A nanobody against a DUF6371 domain-containing protein from a Rikenellaceae bacterium

The surface covered by this nanobody was made of several target loops, the end of a helix and parts of two strands, with exposed hydrophobic side chains lying among charged ones. The target was a DUF6371 domain-containing protein from a Rikenellaceae bacterium, possibly just one domain of it. All structures and binding effects here were model predictions, and experiments might show something different.

Target sequence: MEQTLGGDSTYRRWLCRTYGVKEARRIYIDYLIGGINDHVIFWQVDIKGRVRTGKIMAYDEATGKRRKDGASFDWVHAVMRREGILPEGWELTQCLYGEHLLPQRPTSRVAVVEAAKTAHVGAILMPWMVWVAVDSMSGLTAERLRPLKGRDVVLFPDEGKGYQMWSEKIASIAAEVGFSYRVSSFMEGREQGADIADLKKEAE

Starting nanobody: EVQLVESGGGLVQAGESLRLSCAASGSIASAYLAGWYRQPPGKQREGVAAILKSGYREYAESVKGRFAISKANAKNTVYLQMNSLRPEDTAVYYCKVFRGSRSYWGQGTQVTVSS

Predicted complex (target, then binder):
Amino acid sequence: MEQTLGGDSTYRRWLCRTYGVKEARRIYIDYLIGGINDHVIFWQVDIKGRVRTGKIMAYDEATGKRRKDGASFDWVHAVMRREGILPEGWELTQCLYGEHLLPQRPTSRVAVVEAAKTAHVGAILMPWMVWVAVDSMSGLTAERLRPLKGRDVVLFPDEGKGYQMWSEKIASIAAEVGFSYRVSSFMEGREQGADIADLKKEAE
Amino acid sequence: EVQLVESGGGLVQAGESLRLSCAASGSIASAYLAGWYRQPPGKQREGVAAILKSGYREYAESVKGRFAISKANAKNTVYLQMNSLRPEDTAVYYCKVFRGSRSYWGQGTQVTVSS
Repeated sequence: MEQTLGGDSTYRRWLCRTYGVKEARRIYIDYLIGGINDHVIFWQVDIKGRVRTGKIMAYDEATGKRRKDGASFDWVHAVMRREGILPEGWELTQCLYGEHLLPQRPTSRVAVVEAAKTAHVGAILMPWMVWVAVDSMSGLTAERLRPLKGRDVVLFPDEGKGYQMWSEKIASIAAEVGFSYRVSSFMEGREQGADIADLKKEAE
Repeated sequence: EVQLVESGGGLVQAGESLRLSCAASGSIASAYLAGWYRQPPGKQREGVAAILKSGYREYAESVKGRFAISKANAKNTVYLQMNSLRPEDTAVYYCKVFRGSRSYWGQGTQVTVSS
């Protein structure tokens, strides 16, 4: 992990161009973002500071969209397994992207999103919240969200199918783990008529 | 490109209210976020309040219950109602609109709260 921290990538250059070097540096430091061979690494570091794995991604520098042509994503643990450097019997235990930030800001409201890039944009736009990502479609589980026990949580799922899926699953997860929550979105009017009204009452 | 002009700042006594306005030269209805940020004397700029396109509002802990953000899409204007002002609210207040993956900033308006 340490040898990749702050490494250049198309994602780093896109972030700097879009949000400025000062904000990009803050995000790179806070989230321990790595880079190697023009790929960005989103390291999963748990609440105790342990590295669990990293998501390796290639982005288009001009558009900020994920590349799908030849430089597909990968996982650090999958690379290590293929290279034969994982101990036999090693088991993957993933955590929230940004989980390591939770102990540093114990009273801040927590924002939960699907993708690491969304968490970075959120942390730039609303820096008083702690932004974490599940970083996979199947990652919204009680086990993944256990570090949120006792927190005040707002979920911002991707719109459409993601929003519906998270809205259906979160009540049981929050009850099991023990946190208060709201489900919201960045865009009006798709899946959240009652949610918008409830948020307006609460925020006003 | 969107130009933002803040107004409504000034000198007030603690406990009084002010309403800031941020007039946008283009549509704010398509903005994912509109917000207010402030830079206290000798400190870094900090977030105050944000309103998302969905209508979700979020506030810094230090201003919850005292400040209220709103917008009027038809007027391309973002507002910040500031009640029960304290000397520590003294700062240059900046409006921000995030649209098309770009942040647009106003030039700022000074708010000074005397004890």

Numbering ran sequentially along each chain, with no antibody scheme. At the outset, the binder's CDR2 lay across the target's Met126, Trp128, Phe156 and Phe186 and reached Arg109, while CDR1 and CDR3 met at the target's Leu125. Each candidate was made from the working design, meaning the best one so far, and compared with it.

S101I, in CDR3, gave a predicted loss and was dropped. The binder's serine had only grazed the target's Thr18, whereas isoleucine rested against the target's Lys200. That new contact did not explain the loss, although a greasy side chain may have been poorly suited to such a polar spot.

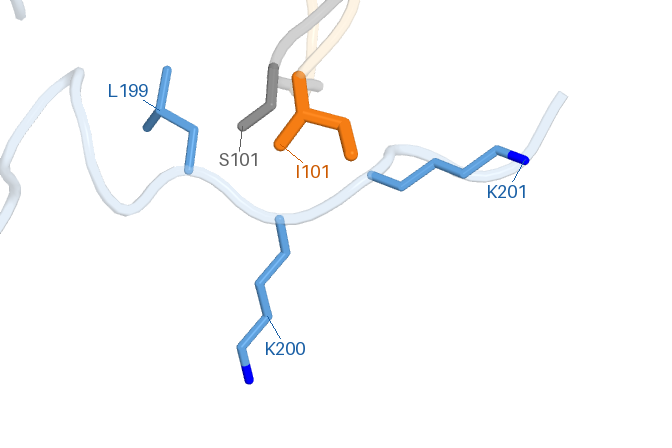
S101I near the target's Leu199, Lys200 and Lys201, with the old side chain gray, the new one orange and target residues blue. These views use one predicted model apiece and draw its polar contacts as dashes; the discussion ignores those that don't recur across predictions.

A50M/R57H, both in CDR2, ranked far worse, and no reliable binding pose emerged. The binder's Ala50 had sat against the target's Met126 and Trp128, while its Arg57 had no consistent partner. Methionine may have overfilled a space suited to a methyl group, but neither replacement was tested alone.

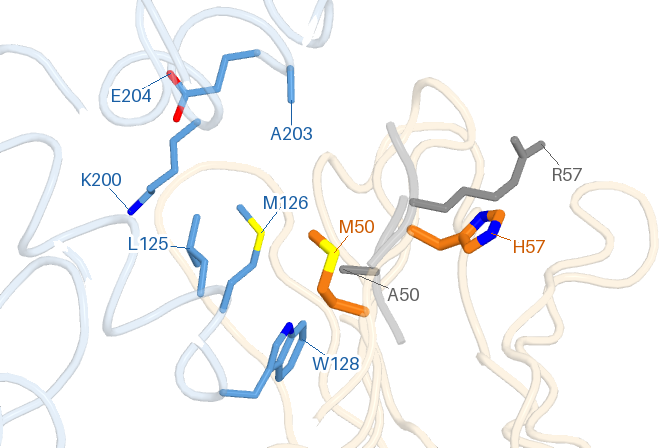
A50M/R57H with the target's Leu125, Met126 and Trp128.

With L52F/S54G, also in CDR2, computed binding went down sharply and the pose became uncertain. The binder's Leu52 had nestled among the target's Met126, Phe156 and Phe186. Its Ser54 had hydrogen-bonded to the backbone of the target's Ser185, paired backbones with Phe186 and touched Met187. A rigid ring could have crowded the hydrophobic cluster, or glycine could have loosened the loop while removing its hydroxyl.

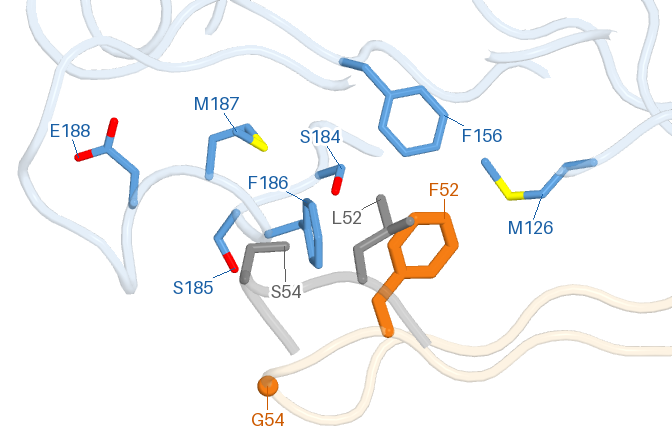
L52F/S54G with the target's Met126, Phe156, Ser185, Phe186 and Met187.

E58D, in CDR2, was predicted to improve binding and became the working design. Glutamate had formed a salt bridge with the target's Arg109 and lain against Arg109, Trp128 and Met129. Aspartate, one methylene shorter, kept the salt bridge and the Trp128 contact. Since it touched less of the target, the benefit plausibly came from holding the same charge on a shorter, less flexible side chain.

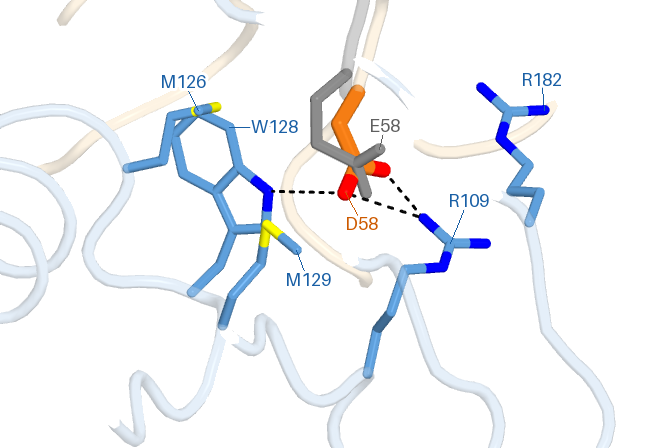
E58D with the target's Arg109, Trp128 and Met129.

Y32K, in CDR1, ranked about the same, so the tyrosine stayed. Its ring had touched the target's Met187 and Glu191. Lysine kept the Met187 contact, presumably through its hydrocarbon stem, but brought a positive charge close to the target's Arg190. The aromatic ring seemed dispensable here.

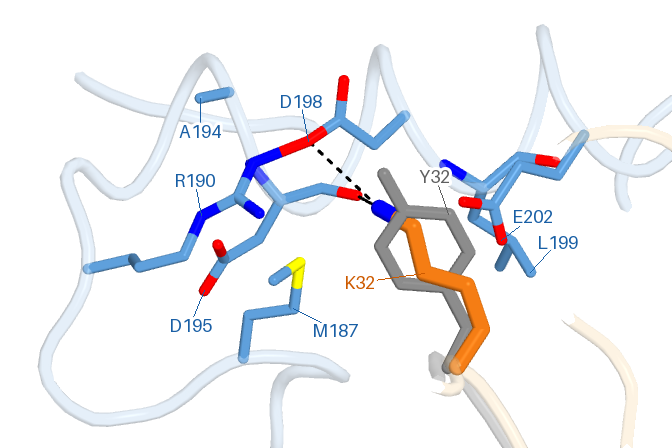
Y32K with the target's Met187 and Arg190.

Y56R, in CDR2, produced a large predicted loss, with no dependable pose. The binder's tyrosine had spread over the target's Val154, Phe156, Arg182 and Ser184. Arginine probably covered this partly hydrophobic patch less well, and it would also have placed a like charge near the target's Arg182. As a single replacement, it showed directly that this position was sensitive.

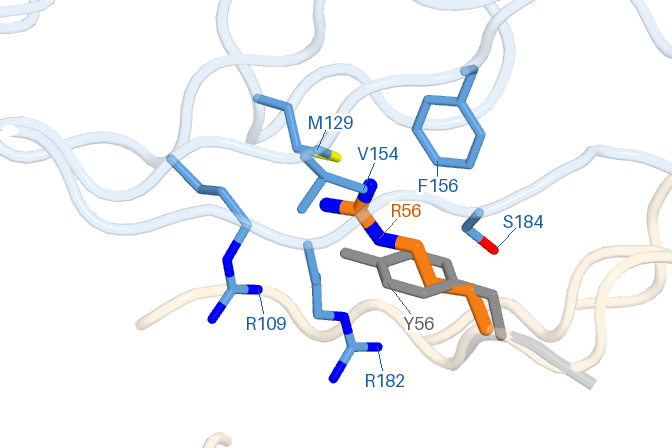
Y56R laid onto the earlier design's pose, with the target's Val154, Phe156, Arg182 and Ser184.

L33W/G100Y, in CDR1 and CDR3, was predicted to impair binding severely, and the binder could not be placed with confidence. Its Leu33 had contacted the target's Leu125 and Met126, while its Gly100 had made no lasting contact. Tryptophan may have been too large, or the loop may have needed glycine's flexibility.

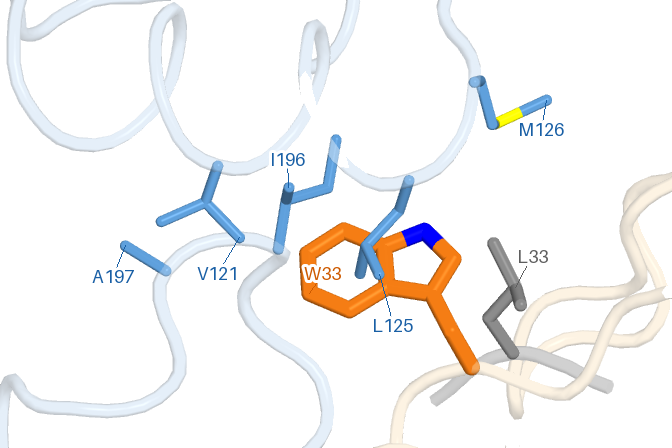
L33W, from the L33W/G100Y pair, with the target's Leu125 and Met126.

L33N ranked better and was carried forward. Asparagine still touched the target's Leu125 but gave up leucine's contact with Met126, and the pose shifted. The binder's Tyr56 and Asp58 now reached the target's Met126, and its Phe98 reached the target's Ile124. Meanwhile the binder's Tyr32, Tyr56 and Asp58 lost their packing against the target's Met187, Val154 and Trp128, respectively. A polar residue was an unexpected fit beside these hydrophobic side chains, so the gain may have come from the overall reseating.

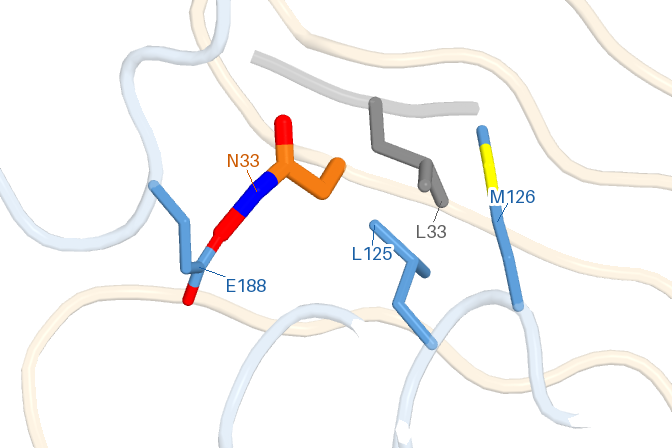
L33N with the target's Leu125 and Met126.

Computed binding went down with S103D, in CDR3, and it was set aside. The serine had held the backbone of the target's Thr18 through both its own backbone and its hydroxyl, whereas aspartate merely brushed the target's Tyr19. As the pose moved, the binder's Tyr56 and Asp58 regained the target's Val154 and Trp128, but its Asn33, Asp58 and Phe98 came away from the target's Leu125, Met126 and Tyr19. A carboxylate cannot donate a hydrogen bond to a backbone carbonyl, which may have been the trouble.

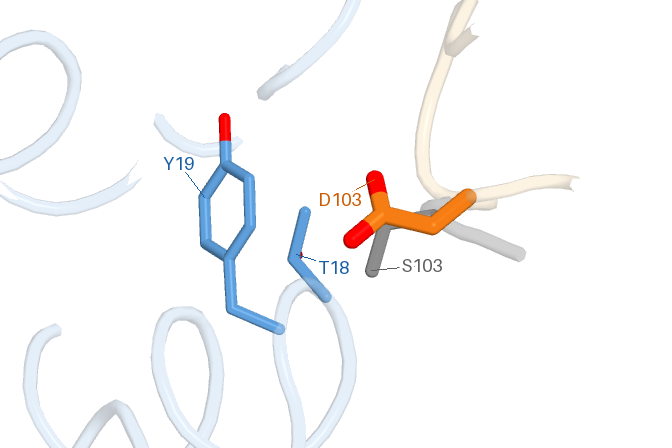
S103D with the target's Thr18 and Tyr19.

N33R/D58F ranked far worse and yielded no trustworthy pose. The binder's Asn33 had touched the target's Leu125. Its Asp58 had bridged to the target's Arg109, touched Met126 and hydrogen-bonded to Trp128. Phenylalanine could make neither polar interaction, and arginine put a long, charged side chain beside a hydrophobic patch, so either could have been responsible.

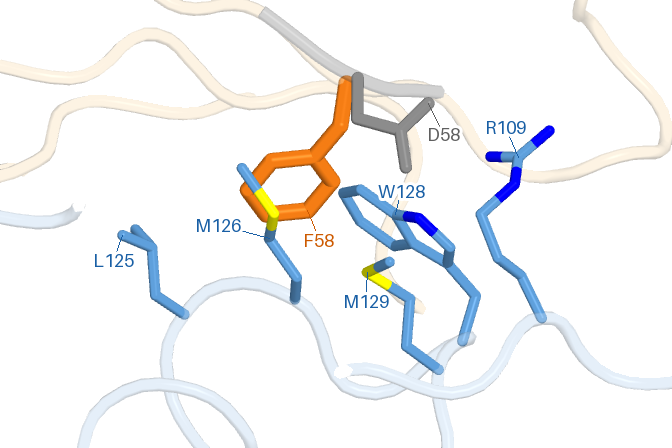
D58F, from the N33R/D58F pair, laid onto the earlier design's pose with the target's Arg109, Met126 and Trp128.

Y59I/S103Y, in CDR2 and CDR3, brought a large predicted loss and left the pose unresolved. The binder's Tyr59 had hydrogen-bonded through its backbone to the target's Trp128, and its Ser103 had held the target's Thr18. Isoleucine has the same backbone groups, so any harm from it was probably indirect, while tyrosine may have been too bulky for the serine's place.

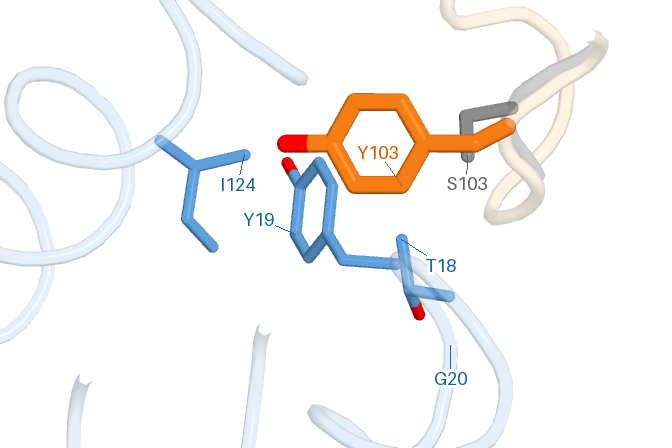
S103Y, from the Y59I/S103Y pair, laid onto the earlier design's pose with the target's Thr18 and Tyr19.

S103N left computed binding essentially unchanged and was not kept. Asparagine lacked serine's backbone pairing with the target's Thr18, but still hydrogen-bonded to that residue's backbone and also leaned on the target's Tyr19. The pose shifted, separating the binder's Asn33 from the target's Leu125. Set beside the aspartate result, this suggested that a neutral hydrogen-bond donor suited the position better than a negative charge.

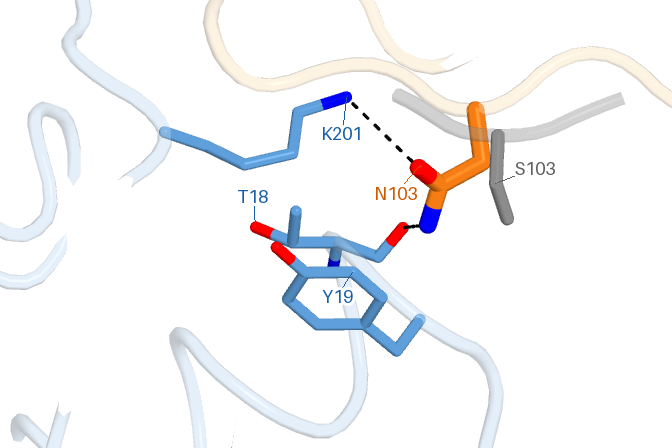
S103N with the target's Thr18 and Tyr19.

R102L, in CDR3, was predicted to impair binding greatly. Both arginine and leucine only skimmed the target's Thr18, so the direct contacts offered no explanation. The pose did change, however. The binder's Asn33 and Asp58 left the target's Leu125 and Met126, and its Ser103 lost the backbone pairing with the target's Thr18. Arginine may have helped maintain the shape of the loop.

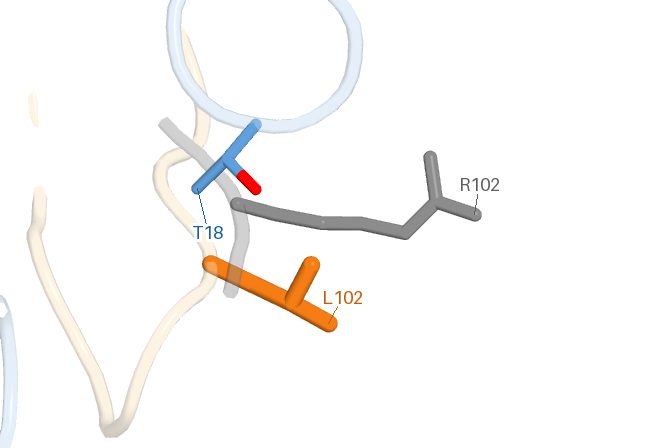
R102L with the target's Thr18.

For K53R/Y56V, both in CDR2, computed binding fell steeply and no convincing pose was found. The binder's Lys53 had rested on the target's Met187, and its Tyr56 on the target's Met126, Phe156 and Ser184. The first replacement preserved the charge, while the second removed a broad ring. That made valine the likelier cause, although the pair could not establish it.

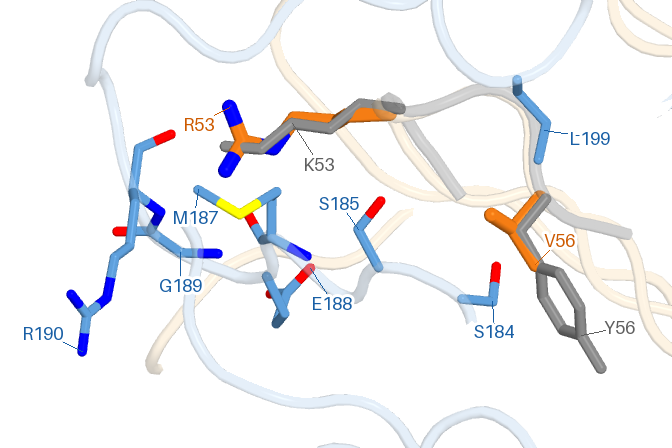
K53R/Y56V laid onto the earlier design's pose, with the target's Ser184, Ser185 and Met187.

D58E, which restored the starting residue, ranked far worse, without a reliable pose. Aspartate had engaged the target's Arg109, Met126 and Trp128, and the longer glutamate may have been unable to preserve that geometry. Aspartate had thus been favored in both directions, and the larger gap this time hinted that length mattered more with Asn33 in the binder.

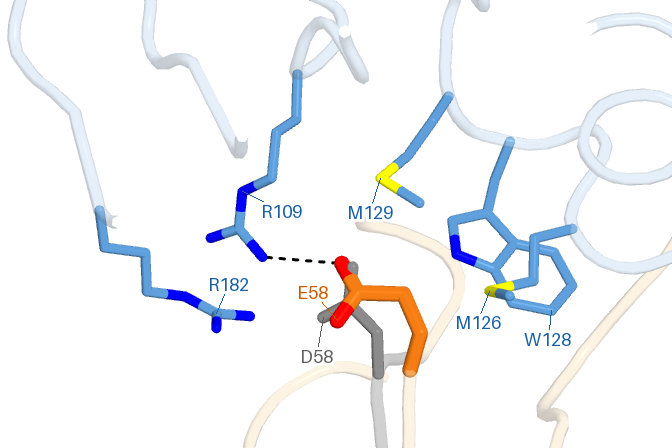
D58E with the target's Arg109, Met126 and Trp128.

Y56I/Y59L, both in CDR2, gave a large predicted loss, and the binder's placement was uncertain. Its Tyr56 had covered the target's Met126, Phe156 and Ser184, and its Tyr59 backbone had bonded to the target's Trp128. Although the two effects could not be separated, arginine, valine and isoleucine at binder position 56 had all appeared in much poorer candidates, consistent with a need for a flat ring.

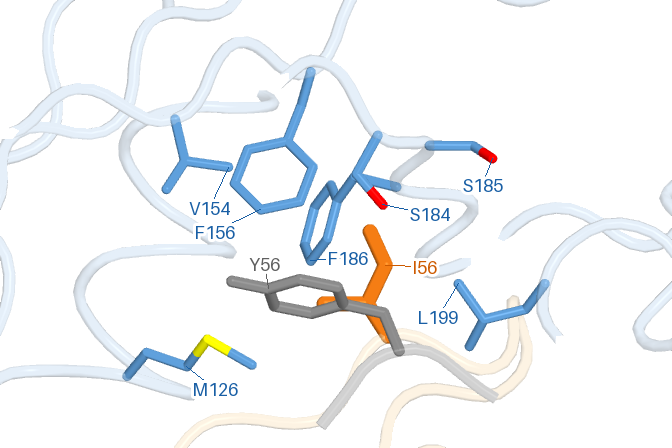
Y56I, from the Y56I/Y59L pair, laid onto the earlier design's pose with the target's Met126, Val154, Phe156 and Ser184.

N33F/F98L, in CDR1 and CDR3, gave a predicted gain and became the working design. The binder's Phe33 covered the target's Leu125 and Met126, where asparagine had reached only Leu125. Its Leu98 kept Leu125 but exchanged phenylalanine's other target partners, Tyr19 and Ile124, for Ile196 and Leu199. In the shifted pose, the binder's Tyr32 and Leu52 gained the target's Arg190 and Phe156, and its Ser54 hydrogen-bonded to the target's Ser184. The binder's Tyr56 and Asp58 left the target's Met126, and its Ser103 lost the backbone pairing with the target's Thr18. Enlarging one side chain while shrinking the other may have improved the hydrophobic fit, but the credit belonged to the pair.

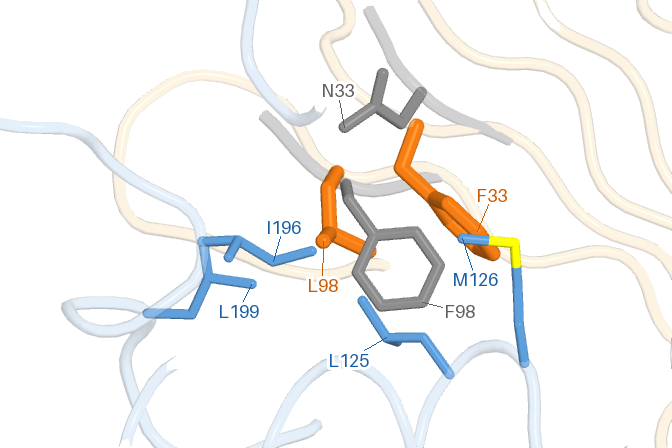
N33F/F98L, with the old binder laid onto the new pose and the target's Leu125, Met126, Ile196 and Leu199.

Y32K/S103T, in CDR1 and CDR3, made no appreciable difference to computed binding and was not adopted. The binder's Tyr32 had touched the target's Met187, Gly189 and Arg190, of which lysine kept only Met187. Its Ser103 had lightly brushed target residues Lys200 to Ala203, while threonine met the target's Tyr19. The pose moved, and the binder's Lys53 and Ser54 gained backbone bonds to the target's Phe186, as did its Tyr59 to the target's Arg109. The binder's Ser54 and Leu98, however, let go of the target's Ser184 and Leu125. These changes may have roughly cancelled.

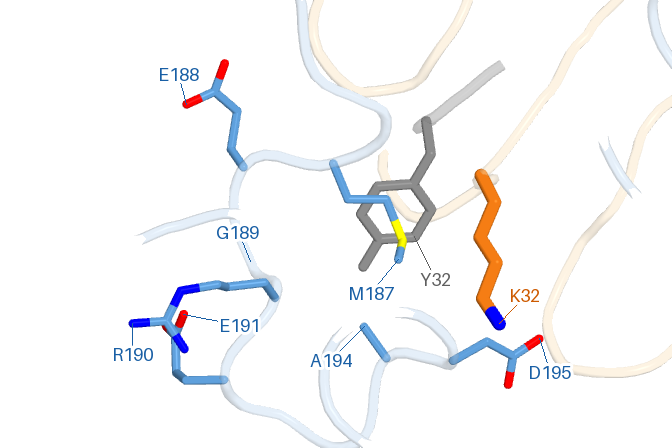
Y32K, from the Y32K/S103T pair, with the target's Met187, Gly189 and Arg190.

The best design overall carried L33F/E58D/F98L relative to the start. It ranked far better than the starting nanobody, and its interface was predicted with confidence.

Final nanobody: EVQLVESGGGLVQAGESLRLSCAASGSIASAYFAGWYRQPPGKQREGVAAILKSGYRDYAESVKGRFAISKANAKNTVYLQMNSLRPEDTAVYYCKVLRGSRSYWGQGTQVTVSS

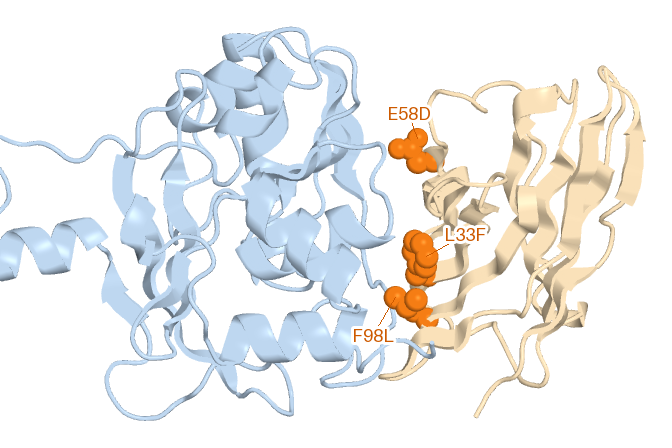
The whole final complex, with the target pale blue, the binder pale orange and side chains that differ from the start as orange spheres.

Taken together, the predictions favored well-fitted hydrophobic cover over the target's Leu125 and Met126. The binder's Phe33 and Leu98 provided it as a pair, with Leu98 extending to the target's Ile196 and Leu199, although asparagine had also served at position 33 in another pose. In CDR2, the favored arrangement was a small Ala50 against the target's Met126 and Trp128, Leu52 among the target's Met126, Phe156 and Phe186, and an aromatic Tyr56 over the target's Val154 and Phe156. The clearest polar preference was for a short acid at binder position 58, where aspartate paired with the target's Arg109 and hydrogen-bonded to Trp128. The binder's Ser54 bonded to the target's Ser184, and its Lys96 and Trp105, never varied, engaged the target's Glu202.

Binder position 32 tolerated lysine, and position 103 accepted small neutral polar residues. The predictions argued against arginine at 56, glutamate at 58, isoleucine at 101, leucine at 102 and aspartate at 103. With less certainty, since these were tested only in pairs, they also discouraged extra bulk at 50 and 52, tryptophan or arginine at 33, aliphatic side chains at 56 and 59, and removing the negative charge at 58.